The target is a DNA-binding protein H-NS-like C-terminal domain-containing protein from unclassified Alphaproteobacteria.

Target sequence, whose residues carry no prefix: MASKLPNIDNLSLPDLNELAARVQKAIAARKDEAKAEALNKLKALASAEGFSLDELMGKGPGGRRQRSDKGMKLKAKYVGPNGETYTGRGPTPKWLRTLERRGEKRDKFLVK

Starting antibody Fv and first template, numbered sequentially along its heavy (H:) and light (L:) chains: VH: EVQLVESGGGLVQPGGSLRLSCAASGFTFPVPTMNWVRQAPGKGLEWVANILTQTDVKYYVDSVRGRFTISRDNAKNSLYLQMNSLRAEDTAVYYCARHGPPGPGGGASYIEYWGQGTLVTVSS VL: DIQMTQSPSTLSASVGDRVTITCRASQSDIDNLAWYQQKPRKAPKLLIYKISNLQSGVPSRFSGSGSGTEFTLTISSLQPDDFATYYCQQQDDIPYTFGGGTKVEIK

Co-folded model of the target and the binder:
Amino acid sequence: MASKLPNIDNLSLPDLNELAARVQKAIAARKDEAKAEALNKLKALASAEGFSLDELMGKGPGGRRQRSDKGMKLKAKYVGPNGETYTGRGPTPKWLRTLERRGEKRDKFLVK
Amino acid sequence: EVQLVESGGGLVQPGGSLRLSCAASGFTFPVPTMNWVRQAPGKGLEWVANILTQTDVKYYVDSVRGRFTISRDNAKNSLYLQMNSLRAEDTAVYYCARHGPPGPGGGASYIEYWGQGTLVTVSS
Amino acid sequence: DIQMTQSPSTLSASVGDRVTITCRASQSDIDNLAWYQQKPRKAPKLLIYKISNLQSGVPSRFSGSGSGTEFTLTISSLQPDDFATYYCQQQDDIPYTFGGGTKVEIK
């Protein structure tokens, strides 16, 4: 809503520069999140029809992948207390190891 | 702009209860990690609790575990701290605090936004 | 719990001085450390994140460094706006503890 935006007409040039940098950082982060979410939705639609998104887009080897043909699960995403992320593949990140050493189960951090 | 406004502070006797509220504006879902941080008069900052809003995971400093409950209402863009069995050492200004965007490559985010604070005084 | 010990607790300095504030952790391998500035009756302001990264809009005279257990905040040439209290905070393990603070006063 336009009425929720701050009045910037009287800010100093240094304050204007700071605001612009913060806005650019926030926009970039939100674009990355929106892009990732949109891609996940497209992947889910493709998977429901028995394809990977890569197959439909003409990317990747041969247009057919063993994983999509065999009903491969969608990739899980874990989110930590400070917004850290982990795909579930590769070495367990330090933030998750630390929590697991405290007795936490990683499923607690799975984004559903 | 991001704004966080705390309310609900006041004078309360030991053993009493208070519920702090933090109204958030200038951002929408998904909401980054939210925190309560307190500062006793003339003293330093103390992290109290956080909530990871995507999973509703909550953590507390030991001195308040079992007495304080952090919660939130996504529809109202609000964060709460229910404080029970209050003690004199809980006297402090309580800040609502929100993380900024996630770091590169899925790295940690840090507290970038703070409210003005609300004073809680626990005294006979 | 990870304890964060700041030193000095109070520091007197003049405009133009180089100021160094130290934060020492009770456990090694701290990766996620932040520095905050707080002026009287105001909320803290983030200066440095992840040990050495300058937050947007923070003057370049502020810098952070360190590894393992010892971390520093440096102000290369102190300005009048820098008289404040500074806190470190670790985010590696719960509870996410703050240092005790360093008050920078005018000499």
């Amino acid at each position: 809503m336009a009425s929720k935006l701050p009045n910037i007409d009287n800010l100093s040039l240094p304050d204007l520069n700071e605001l612009a940098a913060r806005v650019q950082k926030a926009i970039a982060a939100r674009k990355d999140e929106a892009k990732a979410e949109a891609l996940n939705k497209l992947k889910a639609l493709a998977s429901a029809e028995g394809f990977s998104l890569d197959e439909l887009m003409g990317k990747g080897p041969g247009g057919r992948r063993q994983r999509s043909d065999k009903g491969m699960k969608l990739k899980a995403k874990y989110v930590g207390p400070n917004g850290e992320t982990y795909t579930g593949r590769g070495p367990t990140p330090k933030w998750l190891r630390t929590l697991e050493r405290r007795g936490e189960k990683r499923d607690k951090f799975l984004v559903k | 702009e991001v704004q966080l406004v705390e309310s609900g502070g006041g004078l309360v006797q030991p053993g009493g209860s208070l519920r702090l509220s933090c109204a958030a504006s200038g951002f929408t879902f998904p909401v980054p990690t939210m925190n309560w941080v307190r500062q006793a008069p003339g003293k330093g900052l103390e992290w109290v609790a956080n909530i990871l809003t995507q999973t509703d995971v909550k953590y507390y400093v030991d001195s308040v575990r079992g007495r304080f409950t952090i919660s939130r209402d996504n529809a109202k863009n609000s964060l709460y701290l229910q404080m029970n069995s209050l003690r004199a050492e809980d006297t402090a200004v309580y800040y609502c605090a929100r993380h900024g965007p996630p770091g590169p490559g899925g790295g940690a985010s840090y507290i970038e936004y703070w409210g003005q604070g609300t004073l809680v005084t626990v005294s006979s | 719990d990870i304890q964060m010990t700041q030193s000095p607790s109070t520091l007197s300095a003049s405009v133009g001085d180089r100021v160094t504030i130290t934060c020492r952790a009770s456990q090694s391998d701290i990766d996620n450390l932040a520095w905050y500035q707080q002026k009287p009756r105001k909320a803290p302001k983030l200066l440095i994140y992840k040990i050495s990264n300058l937050q947007s809009g923070v003057p370049s005279r502020f810098s952070g460094s360190g590894s393992g257990t010892e971390f520093t905040l440096t102000i290369s040439s102190l300005q009048p706006d820098d008289f404040a209290t500074y806190y470190c905070q670790q985010q590696d393990d719960i509870p996410y503890t703050f240092g005790g603070g360093t008050k920078v006063e005018i000499k």

All structures here are predicted, and the binding outcomes are computed from them, not measured.

The first mutant has phenylalanine in place of H:Leu52, proline in place of H:Val57, asparagine in place of H:Tyr59 and threonine in place of L:Asp31. The predicted outcome is a large loss of binding. In the template, the three CDR-H2 residues cover the target's Gly80, Pro81, Glu104, Lys108 and Phe109, while L:Asp31 forms a salt bridge with Lys94. The mutant cannot be placed reliably, so the cause stays unresolved.

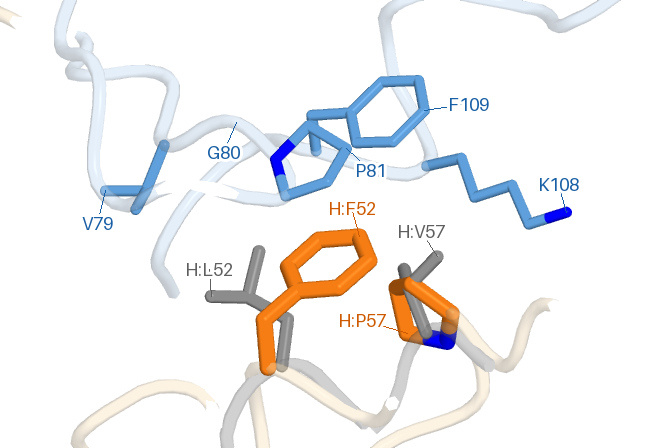
Phenylalanine at H:52 and proline at H:57 on the template's pose near Pro81, Lys108 and Phe109, with old side chains gray, new ones orange and target residues blue. Only one of the repeated predictions is pictured each time, with dashes for its possible hydrogen bonds; some don't hold up in repeat predictions, and the text doesn't count them.

With leucine in place of H:Gln54, asparagine in place of H:Gly106, arginine in place of L:Gln91 and leucine in place of L:Tyr96, predicted affinity decreases sharply. H:Gly106 ordinarily pairs backbones with Thr85, and both CDR-L3 residues touch Asn82. Disturbing that fit may be costly, but no dependable pose shows it.

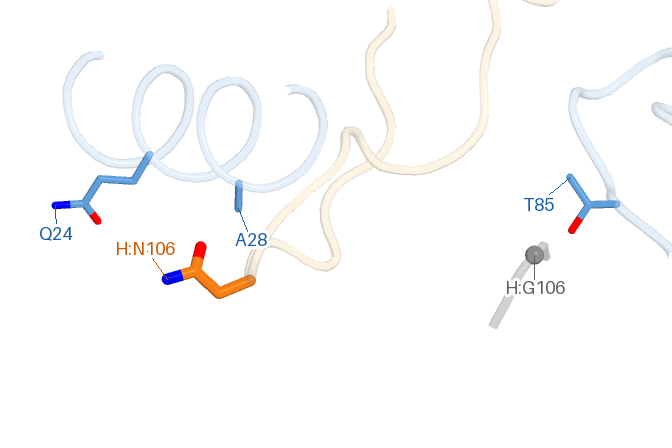
Asparagine at H:106 on the template's pose, with Gln24, Ala28 and Thr85.

Isoleucine in place of H:Leu52 is predicted to be favorable. Leucine in this CDR-H2 position touches Gly80 and Pro81, whereas isoleucine also reaches Val79 and Phe109. Branching nearer the backbone probably suits this nonpolar patch. The pose shifts, H:Asn50 gains a hydrogen bond to the Pro81 backbone, and L:Asp92 loses its salt bridge with Lys94. This mutant becomes the template.

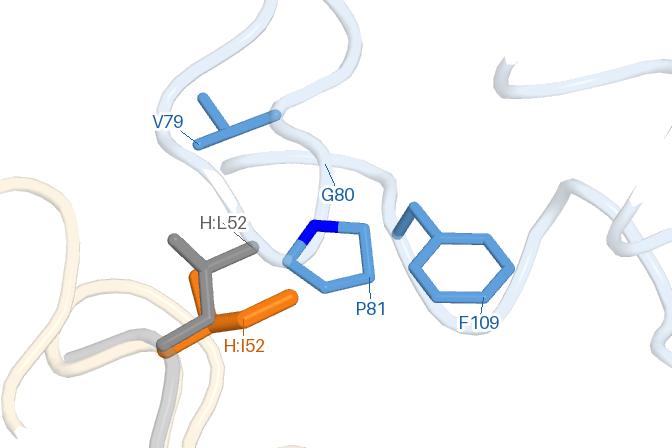
Isoleucine in place of H:Leu52, with Val79, Gly80, Pro81 and Phe109.

The computed outcome of phenylalanine in place of H:Gln54 is a loss of binding. Glutamine only grazes Val79 and Val111, while the ring rests on Val79. In the shifted pose, H:Pro32 meets Gly83 and L:Asp92 regains its salt bridge. These added contacts do not explain the loss.

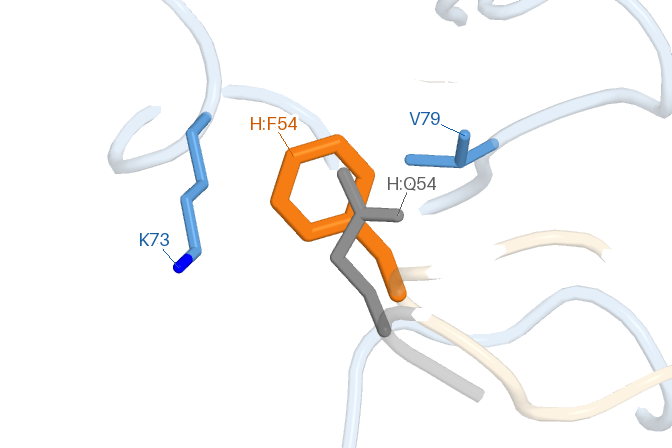
Phenylalanine in place of H:Gln54, with Lys73 and Val79.

As a result of phenylalanine in place of H:Tyr59 and serine in place of H:Gly105, predicted affinity increases. Without its hydroxyl, the H:59 ring loses a hydrogen bond to Glu104, but still lies against Pro81, Glu104 and Phe109 and adds Leu99. Neither residue at H:105 makes lasting contact. Better hydrophobic packing is a plausible reason, though neither substitution is tested alone. Both enter the template.

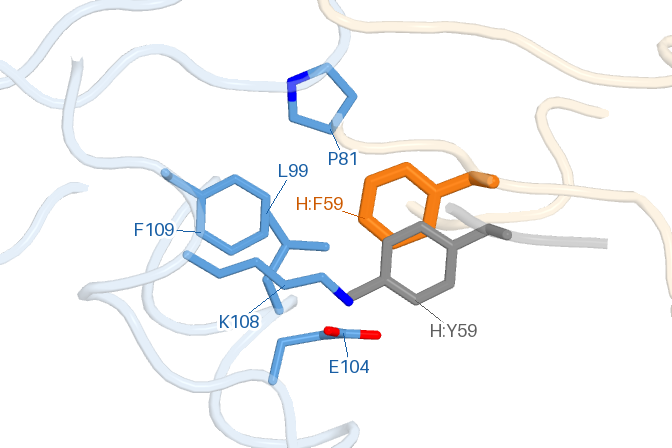
Phenylalanine in place of H:Tyr59, with Pro81, Leu99, Glu104 and Phe109.

Tryptophan in place of H:Phe59, with phenylalanine in place of L:Asp29, is modelled as strongly unfavorable. Tryptophan keeps Pro81 and Phe109 but loses Leu99 and Glu104. The pose moves, separating H:Ile52 from Phe109 while adding hydrogen bonds to Asn82 and Gly83. L:29 keeps its backbone bond to Lys94 but loses its charge. Either an oversized ring or the missing acid could be responsible.

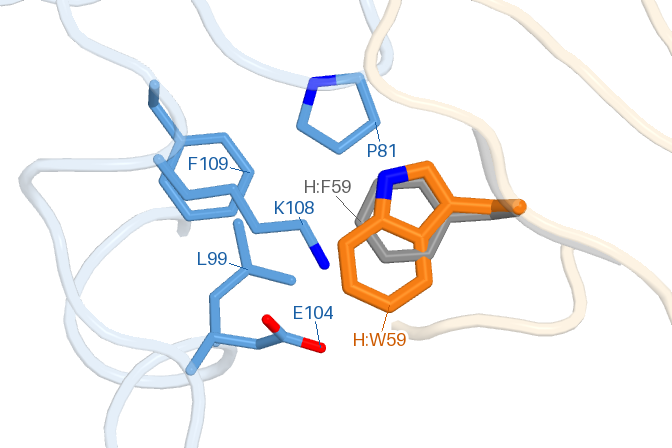
Tryptophan in place of H:Phe59, with Pro81, Leu99, Glu104 and Phe109.

The next mutant has tyrosine in place of each of H:Asn50, H:Ala108 and L:Gln91, and phenylalanine in place of L:Tyr96. The expected outcome is a large loss of binding. The original residues surround Pro81, Asn82 and Glu84. Three new rings may crowd this turn of the target, although the mutant's pose is too uncertain to tell.

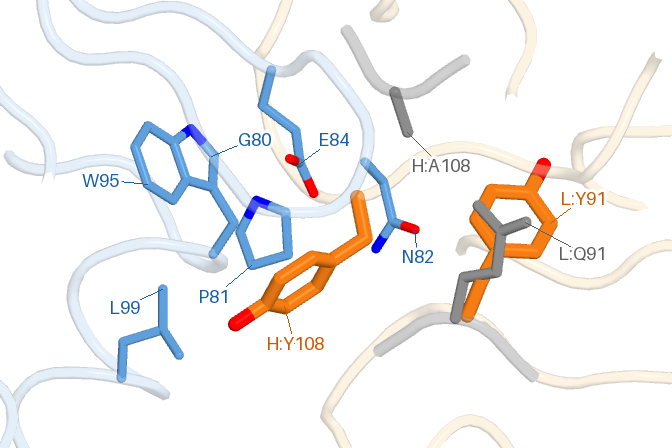
Tyrosines at H:108 and L:91 on the template's pose, with Pro81, Asn82, Glu84 and Trp95.

With arginine in place of H:Pro104, predicted affinity holds. The pose shifts, but neither residue at this CDR-H3 position engages the target steadily, so the new charge apparently finds no partner. The template is unchanged.

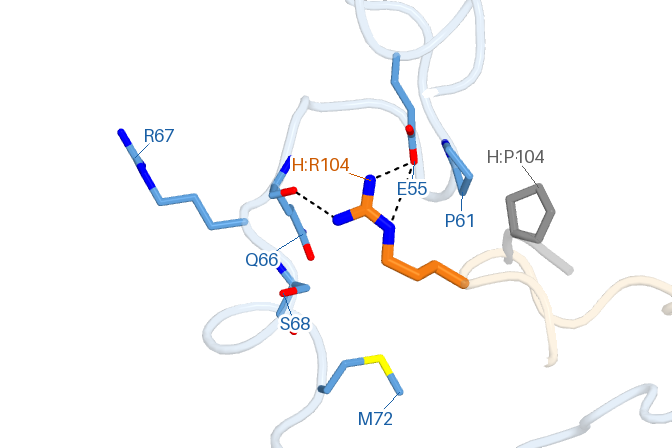
Arginine in place of H:Pro104, with Glu55, Gln66 and Arg67.

Serine in place of H:Thr33, together with arginine in place of H:Pro104, has no real predicted effect. In CDR-H1, serine gives up threonine's packing on Pro81 but preserves the hydrogen bond to its backbone, suggesting that the hydroxyl matters more than the methyl. Arginine again lacks a steady partner. As the pose adjusts, H:Asn50 settles against Pro81 and H:Gln54 against Val111. The template stays.

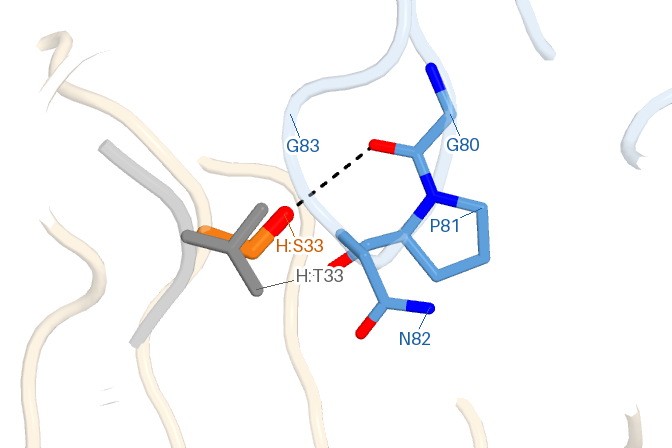
Serine in place of H:Thr33, with Gly80, Pro81, Asn82 and Gly83.

Methionine in place of H:Phe29 comes with tyrosine in place of both L:Asp29 and L:Gln91, and glutamine in place of L:Asp93. The computed outcome is a large loss of binding. In the template, H:Phe29 only brushes Ala44, whereas the light-chain residues engage Lys94, Asn82, Thr98 and Arg102. The light-chain substitutions seem likelier causes, but there is no trustworthy pose to check.

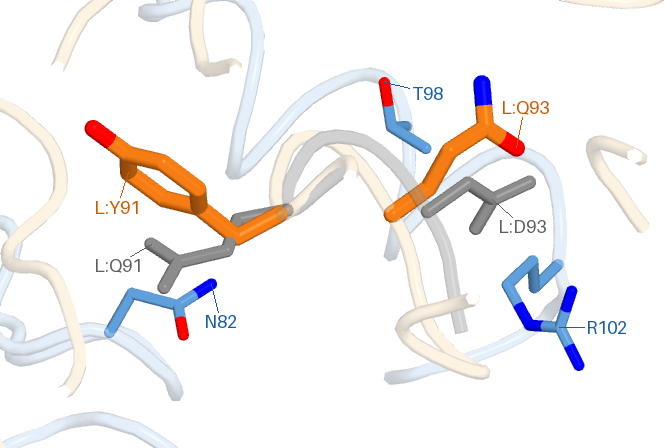
Tyrosine at L:91 and glutamine at L:93 on the template's pose, with Asn82, Thr98 and Arg102.

As a result of phenylalanine in place of H:Thr55, modelled affinity decreases steeply. Threonine sits against Phe109 and Val111. The ring keeps both and adds Val79, so the contacts alone do not explain the drop. The pose shifts, and the extra bulk may unseat CDR-H2.

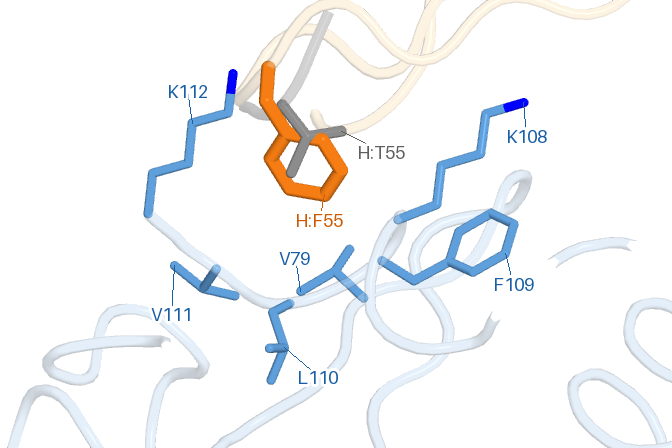
Phenylalanine in place of H:Thr55, with Val79, Phe109 and Val111.

Tyrosine in place of H:Phe29, serine in place of H:Thr33, proline in place of H:Gly103 and tyrosine in place of L:Asp93 are together predicted to be favorable. H:Ser33 again keeps only the bond to the Pro81 backbone, and L:Tyr93 retains Thr98 but forfeits the salt bridge with Arg102. H:Tyr29 and H:Pro103 make no stable contact, though proline may stiffen CDR-H3. Elsewhere, H:Pro32, H:Asn50 and H:Gln54 gain packing against Gly83, Pro81 and Val111, respectively. No single substitution can take the credit, and all four enter the template.

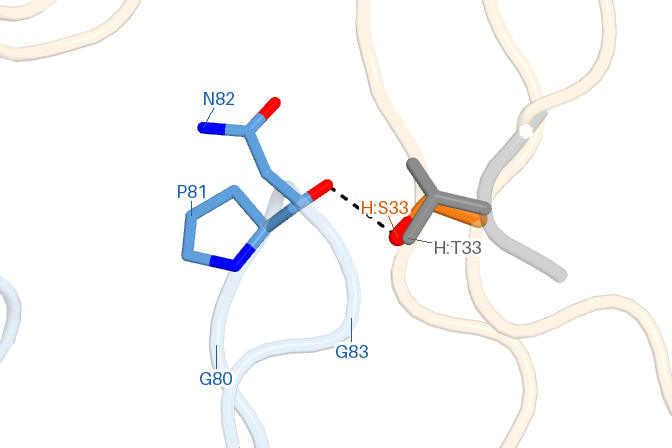
Serine in place of H:Thr33, beside the target's Gly80 to Gly83.

The predicted outcome of leucine in place of H:Ile52 and methionine in place of H:Pro101 is a loss of binding. Leucine no longer reaches Val79, and the altered pose takes H:Asn50 and H:Phe59 off Pro81, although L:Ile94 now touches it. Neither residue at H:101 has a lasting contact. The result agrees with the earlier preference for isoleucine, but methionine may contribute.

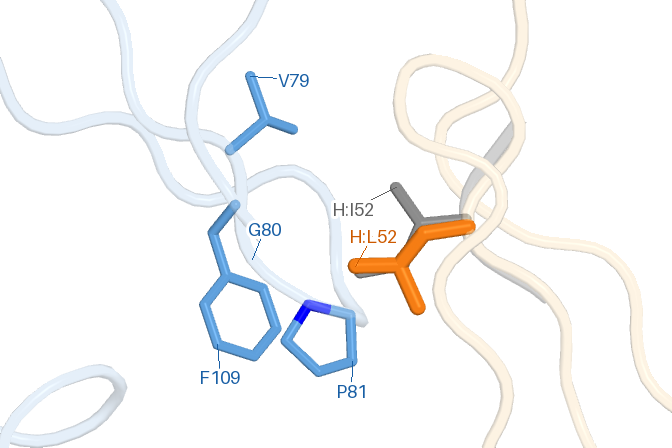
Leucine in place of H:Ile52, with Val79, Gly80, Pro81 and Phe109.

With aspartate in place of H:Pro30, tyrosine in place of H:Phe59, glycine in place of H:Pro104 and asparagine in place of L:Gln91, expected affinity decreases. Tyrosine recovers the Glu104 hydrogen bond but loses Leu99, and glycine drops proline's contact with Asn40. The shorter L:Asn91 trades packing on Asn82 for another hydrogen bond, while H:30 makes no steady contact either way. The pose shifts and H:His99 loses its bond to Asn82. Looser packing may underlie the decline.

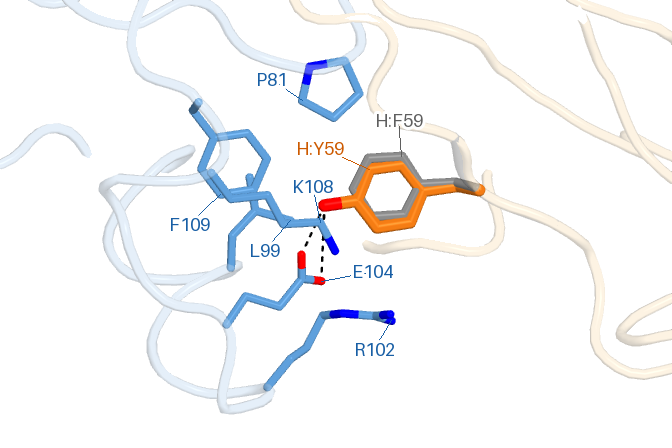
Tyrosine in place of H:Phe59, with Pro81, Leu99, Glu104 and Phe109.

Histidine in place of H:Ala108 has essentially no computed effect. Alanine touches Glu84, whereas histidine lies against Asn82, which loses hydrogen bonds with H:His99, H:Ser109 and L:Gln91. The new packing may offset those losses. The template keeps alanine.

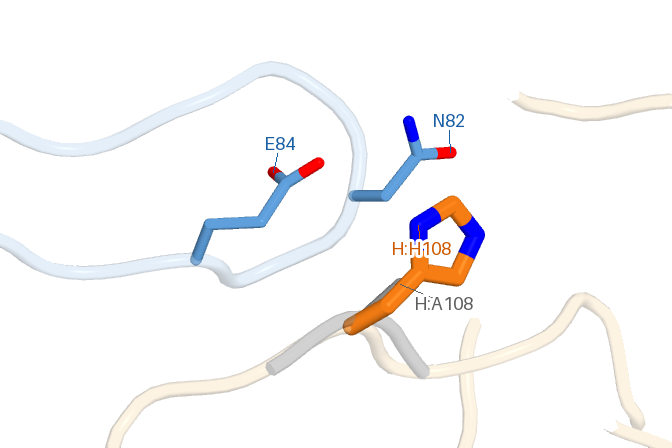
Histidine in place of H:Ala108, with Asn82 and Glu84.

The best design carries H:Tyr29, H:Ser33, H:Ile52, H:Phe59, H:Pro103, H:Ser105 and L:Tyr93. It is predicted to bind far better than the start, and its interface is modelled with confidence.

Final sequence: VH: EVQLVESGGGLVQPGGSLRLSCAASGFTYPVPSMNWVRQAPGKGLEWVANIITQTDVKFYVDSVRGRFTISRDNAKNSLYLQMNSLRAEDTAVYYCARHGPPPPSGGASYIEYWGQGTLVTVSS VL: DIQMTQSPSTLSASVGDRVTITCRASQSDIDNLAWYQQKPRKAPKLLIYKISNLQSGVPSRFSGSGSGTEFTLTISSLQPDDFATYYCQQQDYIPYTFGGGTKVEIK

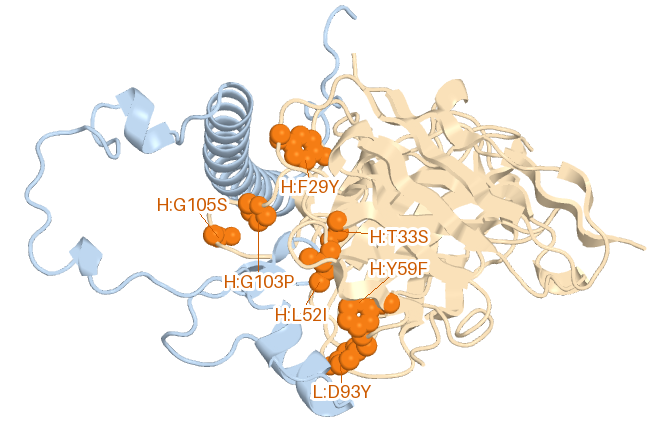
The whole final complex, with the target pale blue, the binder pale orange and side chains that differ from the start as orange spheres.

The predictions favor a binder that encloses the target's Pro81 and Asn82 turn and covers the neighboring nonpolar patch of Val79, Leu99, Phe109 and Val111. On that patch, the clearest preference is for isoleucine at H:52, alongside compact H:Thr55 and H:Val57 and, less certainly, phenylalanine at H:59. Around the turn, the favored design supplies hydrogen bonds from a small hydroxyl side chain at H:33 and from H:Asn50, H:His99, H:Ser109, L:Gln91 and L:Tyr96. H:Gly106 pairs with the Thr85 backbone, and aspartates at L:29, L:31 and L:92 meet Lys94, while L:93 can do without an acid.

The predictions disfavor phenylalanine at H:54 and especially H:55, even though it adds contacts. Tryptophan at H:59 and every replacement of L:Gln91 also fare poorly, though always alongside other substitutions. Side chains that fit the existing pose appear to serve this target better than added bulk.